The target was a protein from the fungal family Aspergillaceae that contains an SMP-30/gluconolactonase/LRE-like domain. The site lay near the N-terminus of its sequence, where nonpolar and aromatic strand residues met several loops and an exposed strand bearing acidic side chains.

Target sequence: MANGGINYGPDYILFCAQGSMAARSGLYRMSRAAPYETELLKGDFFSRPFNSVNDVVVHADGSVWFTDPSYGFEQGYRPPPCLPNQVYRWCPGTGSIRAMADGFGKPNGICFSPGEEVVYVTDTDRVRGDGTVDDRRVSSIYAFDVCVCHGEPFLANRRLFAMAERGIPDGIKCDLEGNVYSGCGDGMGRSGR

Starting minibinder, 63 residues: MKITRDDKVDLSDEELLDVVNNGLMILHDFLGIDPDDVDVDVIYDERRIYKFRYEDDVLEIYV

Folding the sequences together gives this model.
Amino acid sequence: MANGGINYGPDYILFCAQGSMAARSGLYRMSRAAPYETELLKGDFFSRPFNSVNDVVVHADGSVWFTDPSYGFEQGYRPPPCLPNQVYRWCPGTGSIRAMADGFGKPNGICFSPGEEVVYVTDTDRVRGDGTVDDRRVSSIYAFDVCVCHGEPFLANRRLFAMAERGIPDGIKCDLEGNVYSGCGDGMGRSGR
Amino acid sequence: MKITRDDKVDLSDEELLDVVNNGLMILHDFLGIDPDDVDVDVIYDERRIYKFRYEDDVLEIYV
């Protein structure tokens, strides 16, 4: 199953494919013109296949940040996970990949603040893959500062930005003024930087 | 819809259908193409690069 595409140069879109039992989950590109050539660009973390990649955003530096929750396995369309549920950063130009954050139940939506000094990541663990709800599980938006040390980015100051009162924060967007919006049914129009 | 496979493709019938359905779903989601209107060729790729092409109502899947 594929989640929405984003521009990837003039000739391609980049998208997350959640995958299937036989088809790899990962980051794919599709040509904008016939024959719509579509290719897996990144499907593993050092030979360990991704679980079921869910959301993606491209940083101004060209790096690709994405979430990899285990919903595919829990919903019965992916094999058992080979990786923890994490946020990754991938640099297509160098091939470098790093896990940027852990400690999630189900990392789902991801977006940057304007200026890309903050990254927001949603966690939808409250809703299990079978559709059942467990109120003791996370349903939250986390914020991280994007810092650079010796030319390498890392995430700092993880904080609970918001907890959804009802539902789950499935997707997330940040507008040019820094307001954070999520499609969780709680209608959070929040000012954040 | 007609599905063909290269003789060298070493997938079970279940794996083949899984790969085909995945490709058709991507075409539908991004290009709005009705799966019923698509013929599928599953082609052996010695480089093992997973990719597709779609043209003239044919989805080529390389495995």

The binder laid its first helix across the target's Phe15, Met30 and the Ser20 to Ala23 loop, while its third strand and the preceding loop ran beside target Pro35 to Leu40. All structures and binding changes described here were computational predictions, not experimental observations. Mutations always refer to the binder, and each candidate was built on, and compared with, the best design so far.

The first candidate changed Lys51 to Pro and Glu55 to Asp, strand residues that lay against target Glu39 and Pro35, respectively. Predicted binding deteriorated. Both contacts survived, but the backbone hydrogen bond between binder Tyr50 and target Leu40 disappeared. Proline fits strands poorly and may have disturbed the neighbouring backbone, although it was not tested alone.

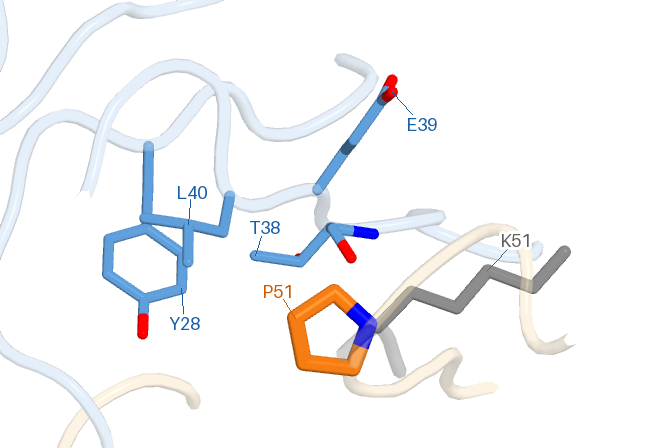
Lys51 to Pro beside target Tyr28, Thr38, Glu39 and Leu40, with the old side chain gray, the new one orange and target residues blue. Dashes in these pictures mark polar contacts in a single prediction; a bond that most other predictions lack is treated as absent in the text.

Next came Asp18 to Glu, Tyr50 to Phe and Tyr54 to Phe. Asp18 had hydrogen-bonded to target Ser20 and the backbone of Met21 and Ala22; Tyr50 had touched target Ala23, Tyr28 and Leu40, and Tyr54 target Pro35 and Tyr36. Here the mutations sharply lowered predicted binding. The pose shifted: Phe54 kept its contacts and Phe50 reached target Phe15, but Glu18 lost the loop entirely. Its extra methylene may have placed the carboxylate beyond the hydrogen-bond donors.

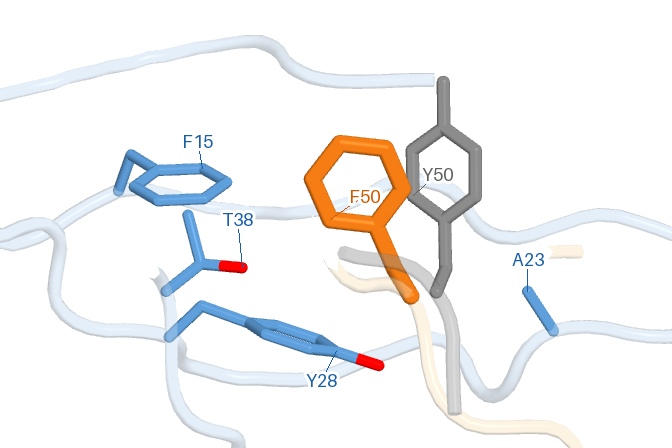
Tyr50 to Phe near target Phe15, Ala23 and Tyr28, with the old binder laid onto the new pose.

Another candidate combined Met25 to Phe, Ile49 to Arg and Tyr54 to Leu. Met25 had no steady partner, Ile49 rested on target Glu39, and Tyr54 met target Pro35 and Tyr36. For predicted binding, the combination was inconsequential. Arg49 formed a salt bridge with Glu39, Phe25 stayed unengaged, and Leu54 preserved both the backbone bond and the packing, suggesting that position 54 did not need a ring.

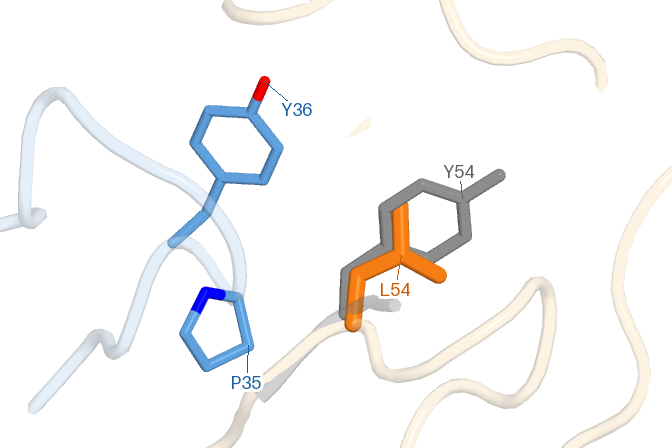
Tyr54 to Leu beside target Pro35 and Tyr36.

Glu15 to Phe was paired with Arg53 to Tyr. The glutamate had touched target Ala22, while the arginine lay on target Pro35 and formed a salt bridge with Glu37. The pair appeared highly detrimental to modelled binding. No reliable pose emerged. Tyrosine could not replace the positive charge, a plausible cost, but Phe15 on the binder may also have contributed.

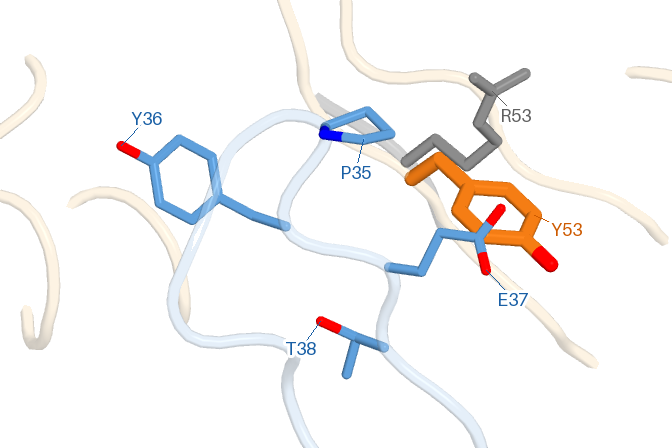
Arg53 to Tyr near target Pro35 and Glu37, with the variant laid onto the earlier pose.

The next candidate carried Ile26 to Asn, Phe30 to Trp and Arg53 to Glu. Ile26 had packed against target Phe15, Phe30 against target Ala2, Gly4, Ile13, Phe15 and Met30, and Arg53 against target Pro35 and Glu37. Computed binding deteriorated severely, and the binder could not be placed with confidence. Each mutation offered a possible cause: a polar amide on a hydrophobic patch, a larger ring in an occupied space, and an acid facing an acid.

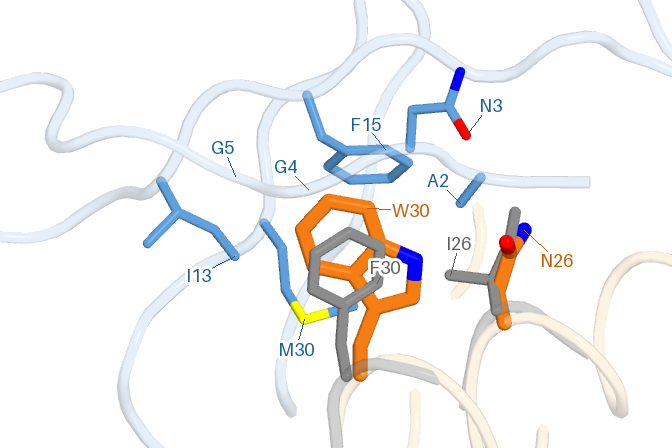
Phe30 to Trp and Ile26 to Asn near target Ile13, Phe15 and Met30, with the variant laid onto the earlier pose.

Met25 to Ile and Tyr54 to His altered one residue without steady contacts and one that met target Pro35 and Tyr36. Together they kept predicted binding about steady. The pose differed, however, with Ile25 on target Met30 and Tyr36 and His54 backbone-bonded to target Asn3. The result therefore said little about either mutation in the original arrangement.

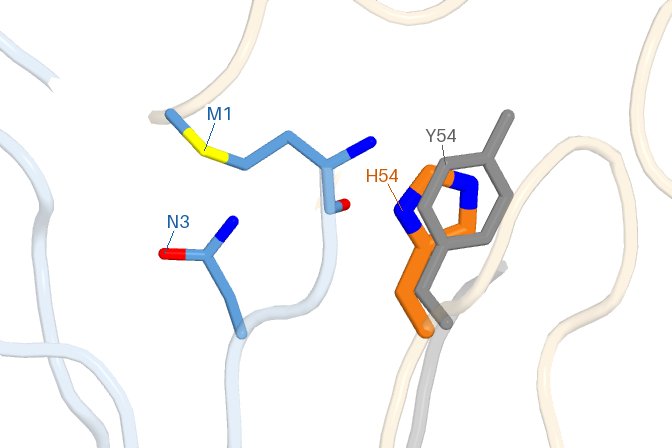
Tyr54 to His near target Met1 and Asn3, with the old binder laid onto the new pose.

Val19 to Pro, Phe30 to Trp and Phe52 to Lys followed. Val19 had touched target Ala22, Phe30 covered the patch around target Phe15, and Phe52 packed on and backbone-bonded to target Thr38. For predicted binding, this set was very harmful. No dependable pose was found. Proline could have broken the helix, and tryptophan again might have been too large, but neither was isolated.

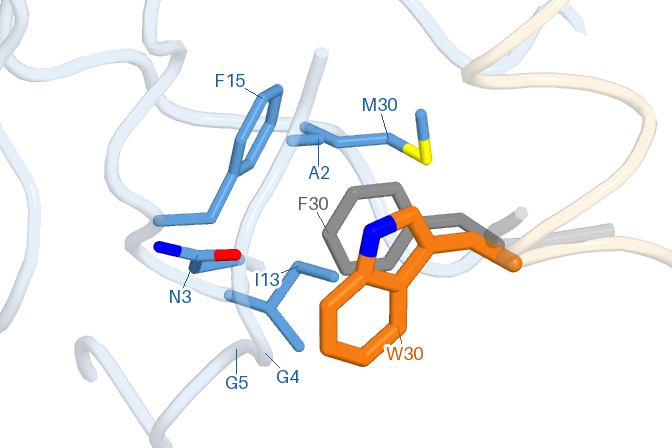
Phe30 to Trp near target Ile13, Phe15 and Met30, with the variant laid onto the earlier pose.

Asn22 to Leu came with Leu31 to Tyr. Asn22 had rested on target Ala23, and Leu31 on target Met30 and Tyr36. The mutations appeared strongly detrimental in the prediction, which left the binder's placement uncertain. Tyrosine may have crowded a spot that suited leucine, though the two effects could not be separated.

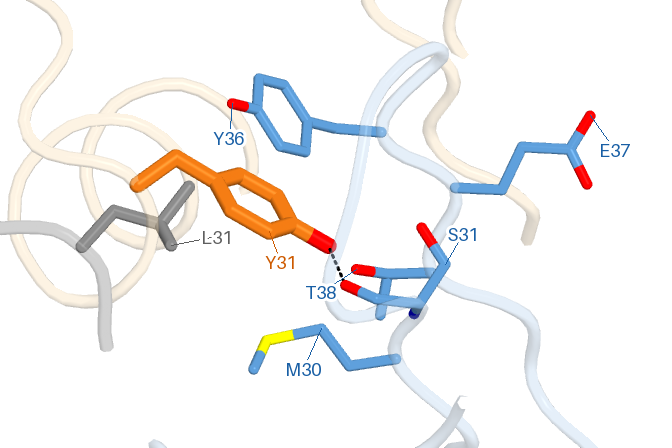
Leu31 to Tyr near target Met30, Tyr36 and Thr38.

A further candidate made Ile26 to Ser, Leu31 to Ile and Arg53 to Tyr, at residues that had contacted target Phe15, Met30 and Tyr36, and Pro35 and Glu37, respectively. Predicted binding deteriorated greatly. In a different pose, Ser26 only brushed the hydrophobic patch, Ile31 moved to target Met1, and Tyr53 grazed residues far from its former partners. Losing nonpolar bulk and the salt bridge together probably undermined the original arrangement.

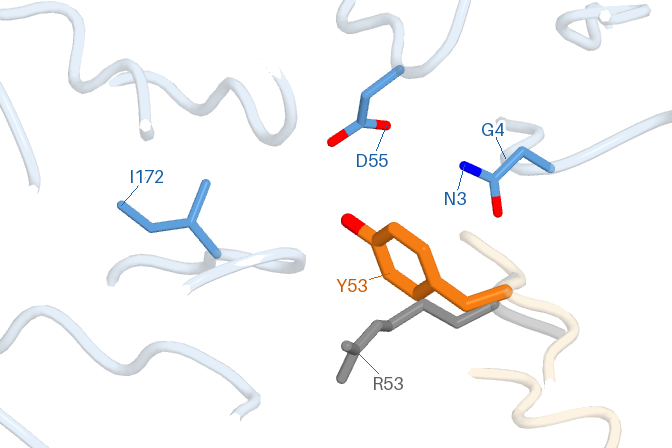
Arg53 to Tyr near target Asn3, Gly4, Asp55 and Ile172, with the old binder laid onto the new pose.

Leu31 to Gln and Lys51 to Ala replaced residues that had touched target Met30 and Tyr36, and target Glu39, respectively. Here the pair lowered modelled binding steeply. The binder sat differently, with Gln31 lacking a steady partner and Ala51 barely reaching target Gly5 and Ile6. Removing a hydrophobic contact and a positive charge beside an acid could each have mattered.

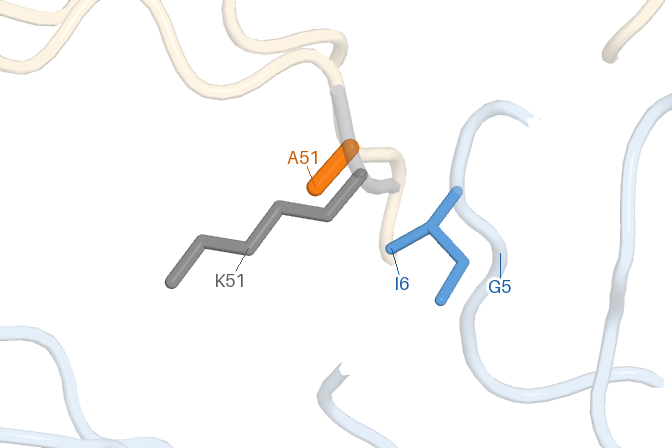
Lys51 to Ala near target Gly5 and Ile6, with the old binder laid onto the new pose.

Asp45 to Ser changed a loop residue with no steady contact, while Phe52 to Gln changed the partner of target Thr38. For predicted binding, the pair was beneficial, and this became the best design so far. Gln52 kept the backbone bond and packing, Ser45 stayed unengaged, and binder Tyr50, Lys51 and Tyr54 each lost a packing contact. The contacts did not explain the gain, though removing a negative charge might have helped opposite an acidic strand.

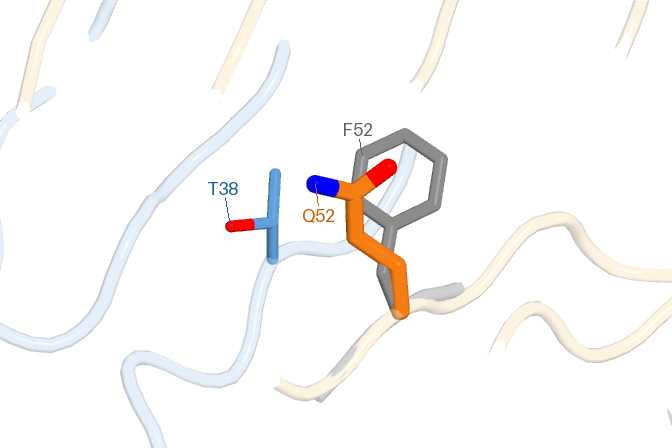
Phe52 to Gln beside target Thr38.

Asp18 to Leu was then tried alone, replacing the residue that hydrogen-bonded to target Ser20, Met21 and Ala22. It appeared very detrimental to computed binding. Leu18 only skimmed Ser20. Leucine resembles aspartate in shape but its side chain cannot accept hydrogen bonds, so those bonds were probably what made the position valuable.

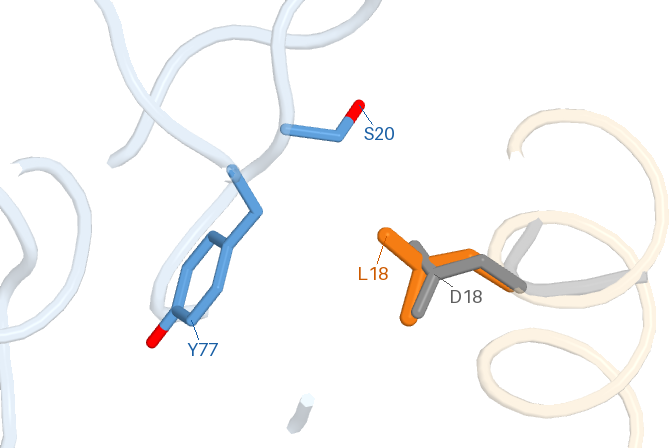
Asp18 to Leu near target Ser20 and Tyr77, with the old binder laid onto the new pose.

Lys51 to Arg altered a residue that by then only grazed target Thr38. Relative to the best design so far, predicted binding improved, and the mutation was carried forward. Arg51 formed a salt bridge with target Glu37 and packed against Glu39. Its longer reach and broad guanidinium group likely suited these two acids, which project from the same face of the strand.

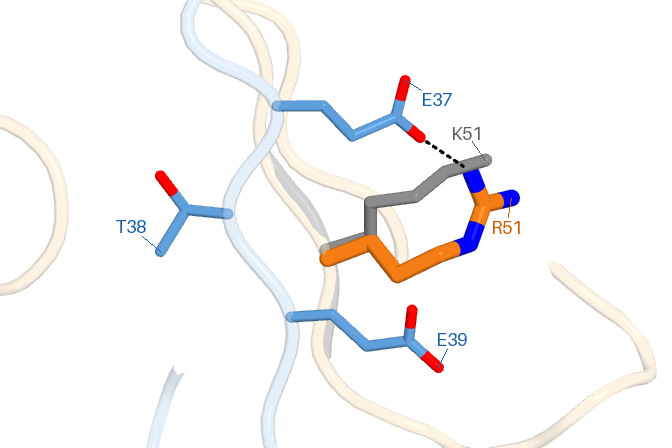
Lys51 to Arg beside target Glu37, Thr38 and Glu39.

Phe30 to Leu shrank the residue covering target Ala2, Gly4, Ile13, Phe15 and Met30. Here the mutation kept predicted binding roughly steady, and it was not adopted. Leu30 held Ala2, Phe15 and Met30, while binder Asp29 gained a hydrogen bond to the backbone of target Ala2, perhaps offsetting the lost packing.

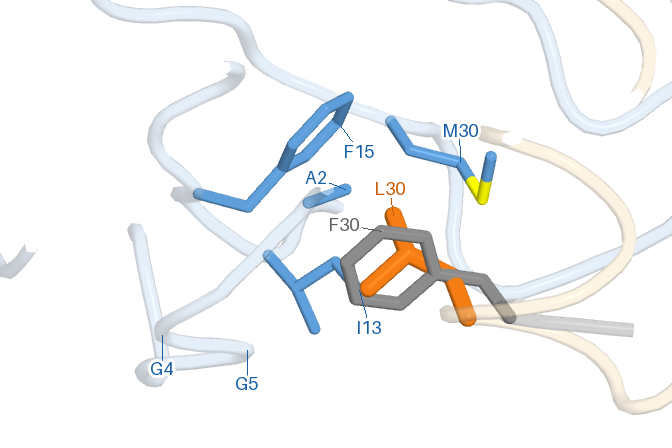
Phe30 to Leu among target Ala2, Ile13, Phe15 and Met30.

Leu16 to Val shortened a helix residue with no steady target contact. For modelled binding it was inconsequential. Val16 likewise stayed off the target, which probably explained the indifference.

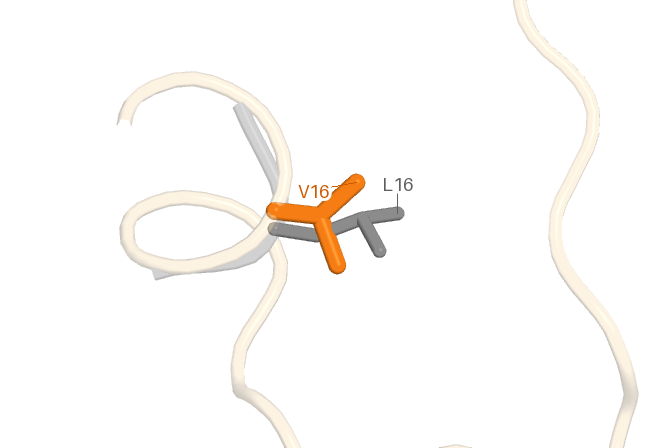
Leu16 to Val, with no target residue close enough to be drawn.

Asp18 to Asn exchanged the carboxylate bonded to the target's Ser20 to Ala22 loop for an amide. It appeared severely detrimental to predicted binding. Asn18 made no steady contact despite its similar size. Taken with the glutamate and leucine variants, this suggested that the loop needed both aspartate's short reach and its two charged, accepting oxygens.

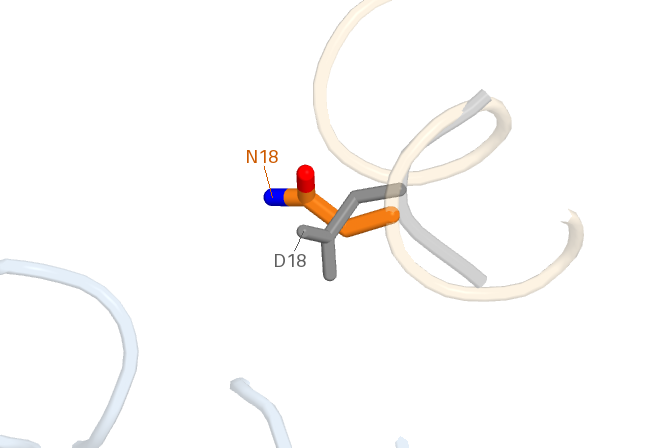
Asp18 to Asn, with the old binder laid onto the new pose and no target residue close enough to be drawn.

Val20 to Ala in the first helix accompanied Asp41 to Tyr in the second strand; neither original residue steadily touched the target. Computed binding persisted essentially unchanged, and the pair was not kept. Both replacements also stayed clear of the interface, presumably leaving them little influence.

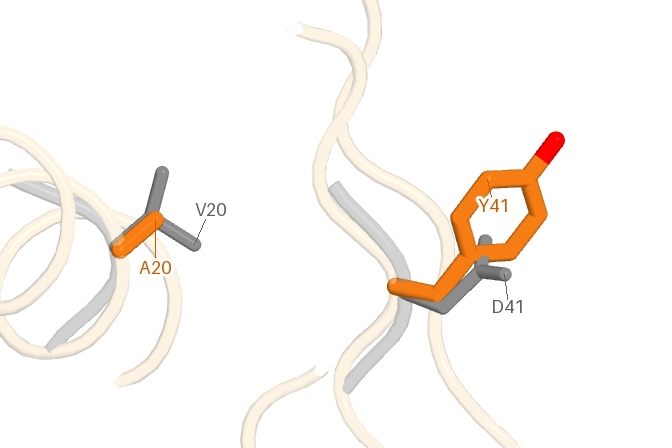
Val20 to Ala and Asp41 to Tyr, with no target residue close enough to be drawn.

Met1 to Pro, Asn22 to Phe and Phe30 to Leu were made together. Binder Met1 had no steady partner, Asn22 touched target Ala23, and Phe30 covered the hydrophobic patch. Here the mutations raised predicted binding, and all three were kept. Phe22 spread across target Ala17, Gly19, Ser20, Ala23 and Tyr28, Leu30 stayed on the patch, and binder Asp29 again bonded to target Ala2. Since Pro1 made no steady contact and Leu30 alone had been neutral, the new ring was the likeliest contributor, although it was never isolated.

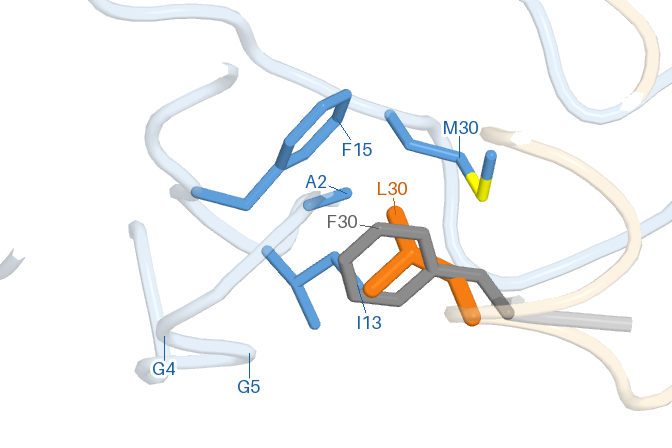
Phe30 to Leu near target Ala2, Ile13, Phe15 and Met30.

That candidate was the best overall, with a confidently modelled interface and far better predicted binding than the start. It carried Met1 to Pro, Asn22 to Phe, Phe30 to Leu, Asp45 to Ser, Lys51 to Arg and Phe52 to Gln.

Final sequence: PKITRDDKVDLSDEELLDVVNFGLMILHDLLGIDPDDVDVDVIYSERRIYRQRYEDDVLEIYV

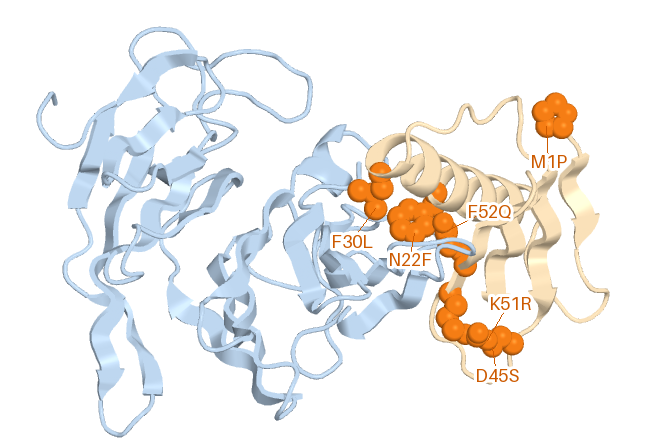
The whole final complex, with the target pale blue, the binder pale orange and side chains that differ from the start as orange spheres.

On the binder's helix, the predictions favored aspartate at 18 for the target's Ser20 to Ala22 loop; even asparagine was no substitute. They favored nonpolar side chains over target Ile13, Phe15, Met30 and Tyr36: isoleucine at 26, leucine or phenylalanine at 30, and leucine at 31. Phenylalanine at 22, reaching target Ala17 and Tyr28, was probably an asset.

Along the strand, the predictions favored backbone pairing through binder positions 50, 52 and 54, where side chains had some latitude, and positive charge facing target Glu37 and Glu39. Arginine was preferred over lysine at 51, although in the final model that residue only packed on Glu39 and the salt bridges came from binder Arg47 and Arg53. The clearest thing to avoid was replacing Asp18. Proline within the contacting helix or strand, tryptophan at 30, polar residues at 26 or 31, and loss of Arg53 also accompanied poorer predicted binding, though only in combination with other mutations.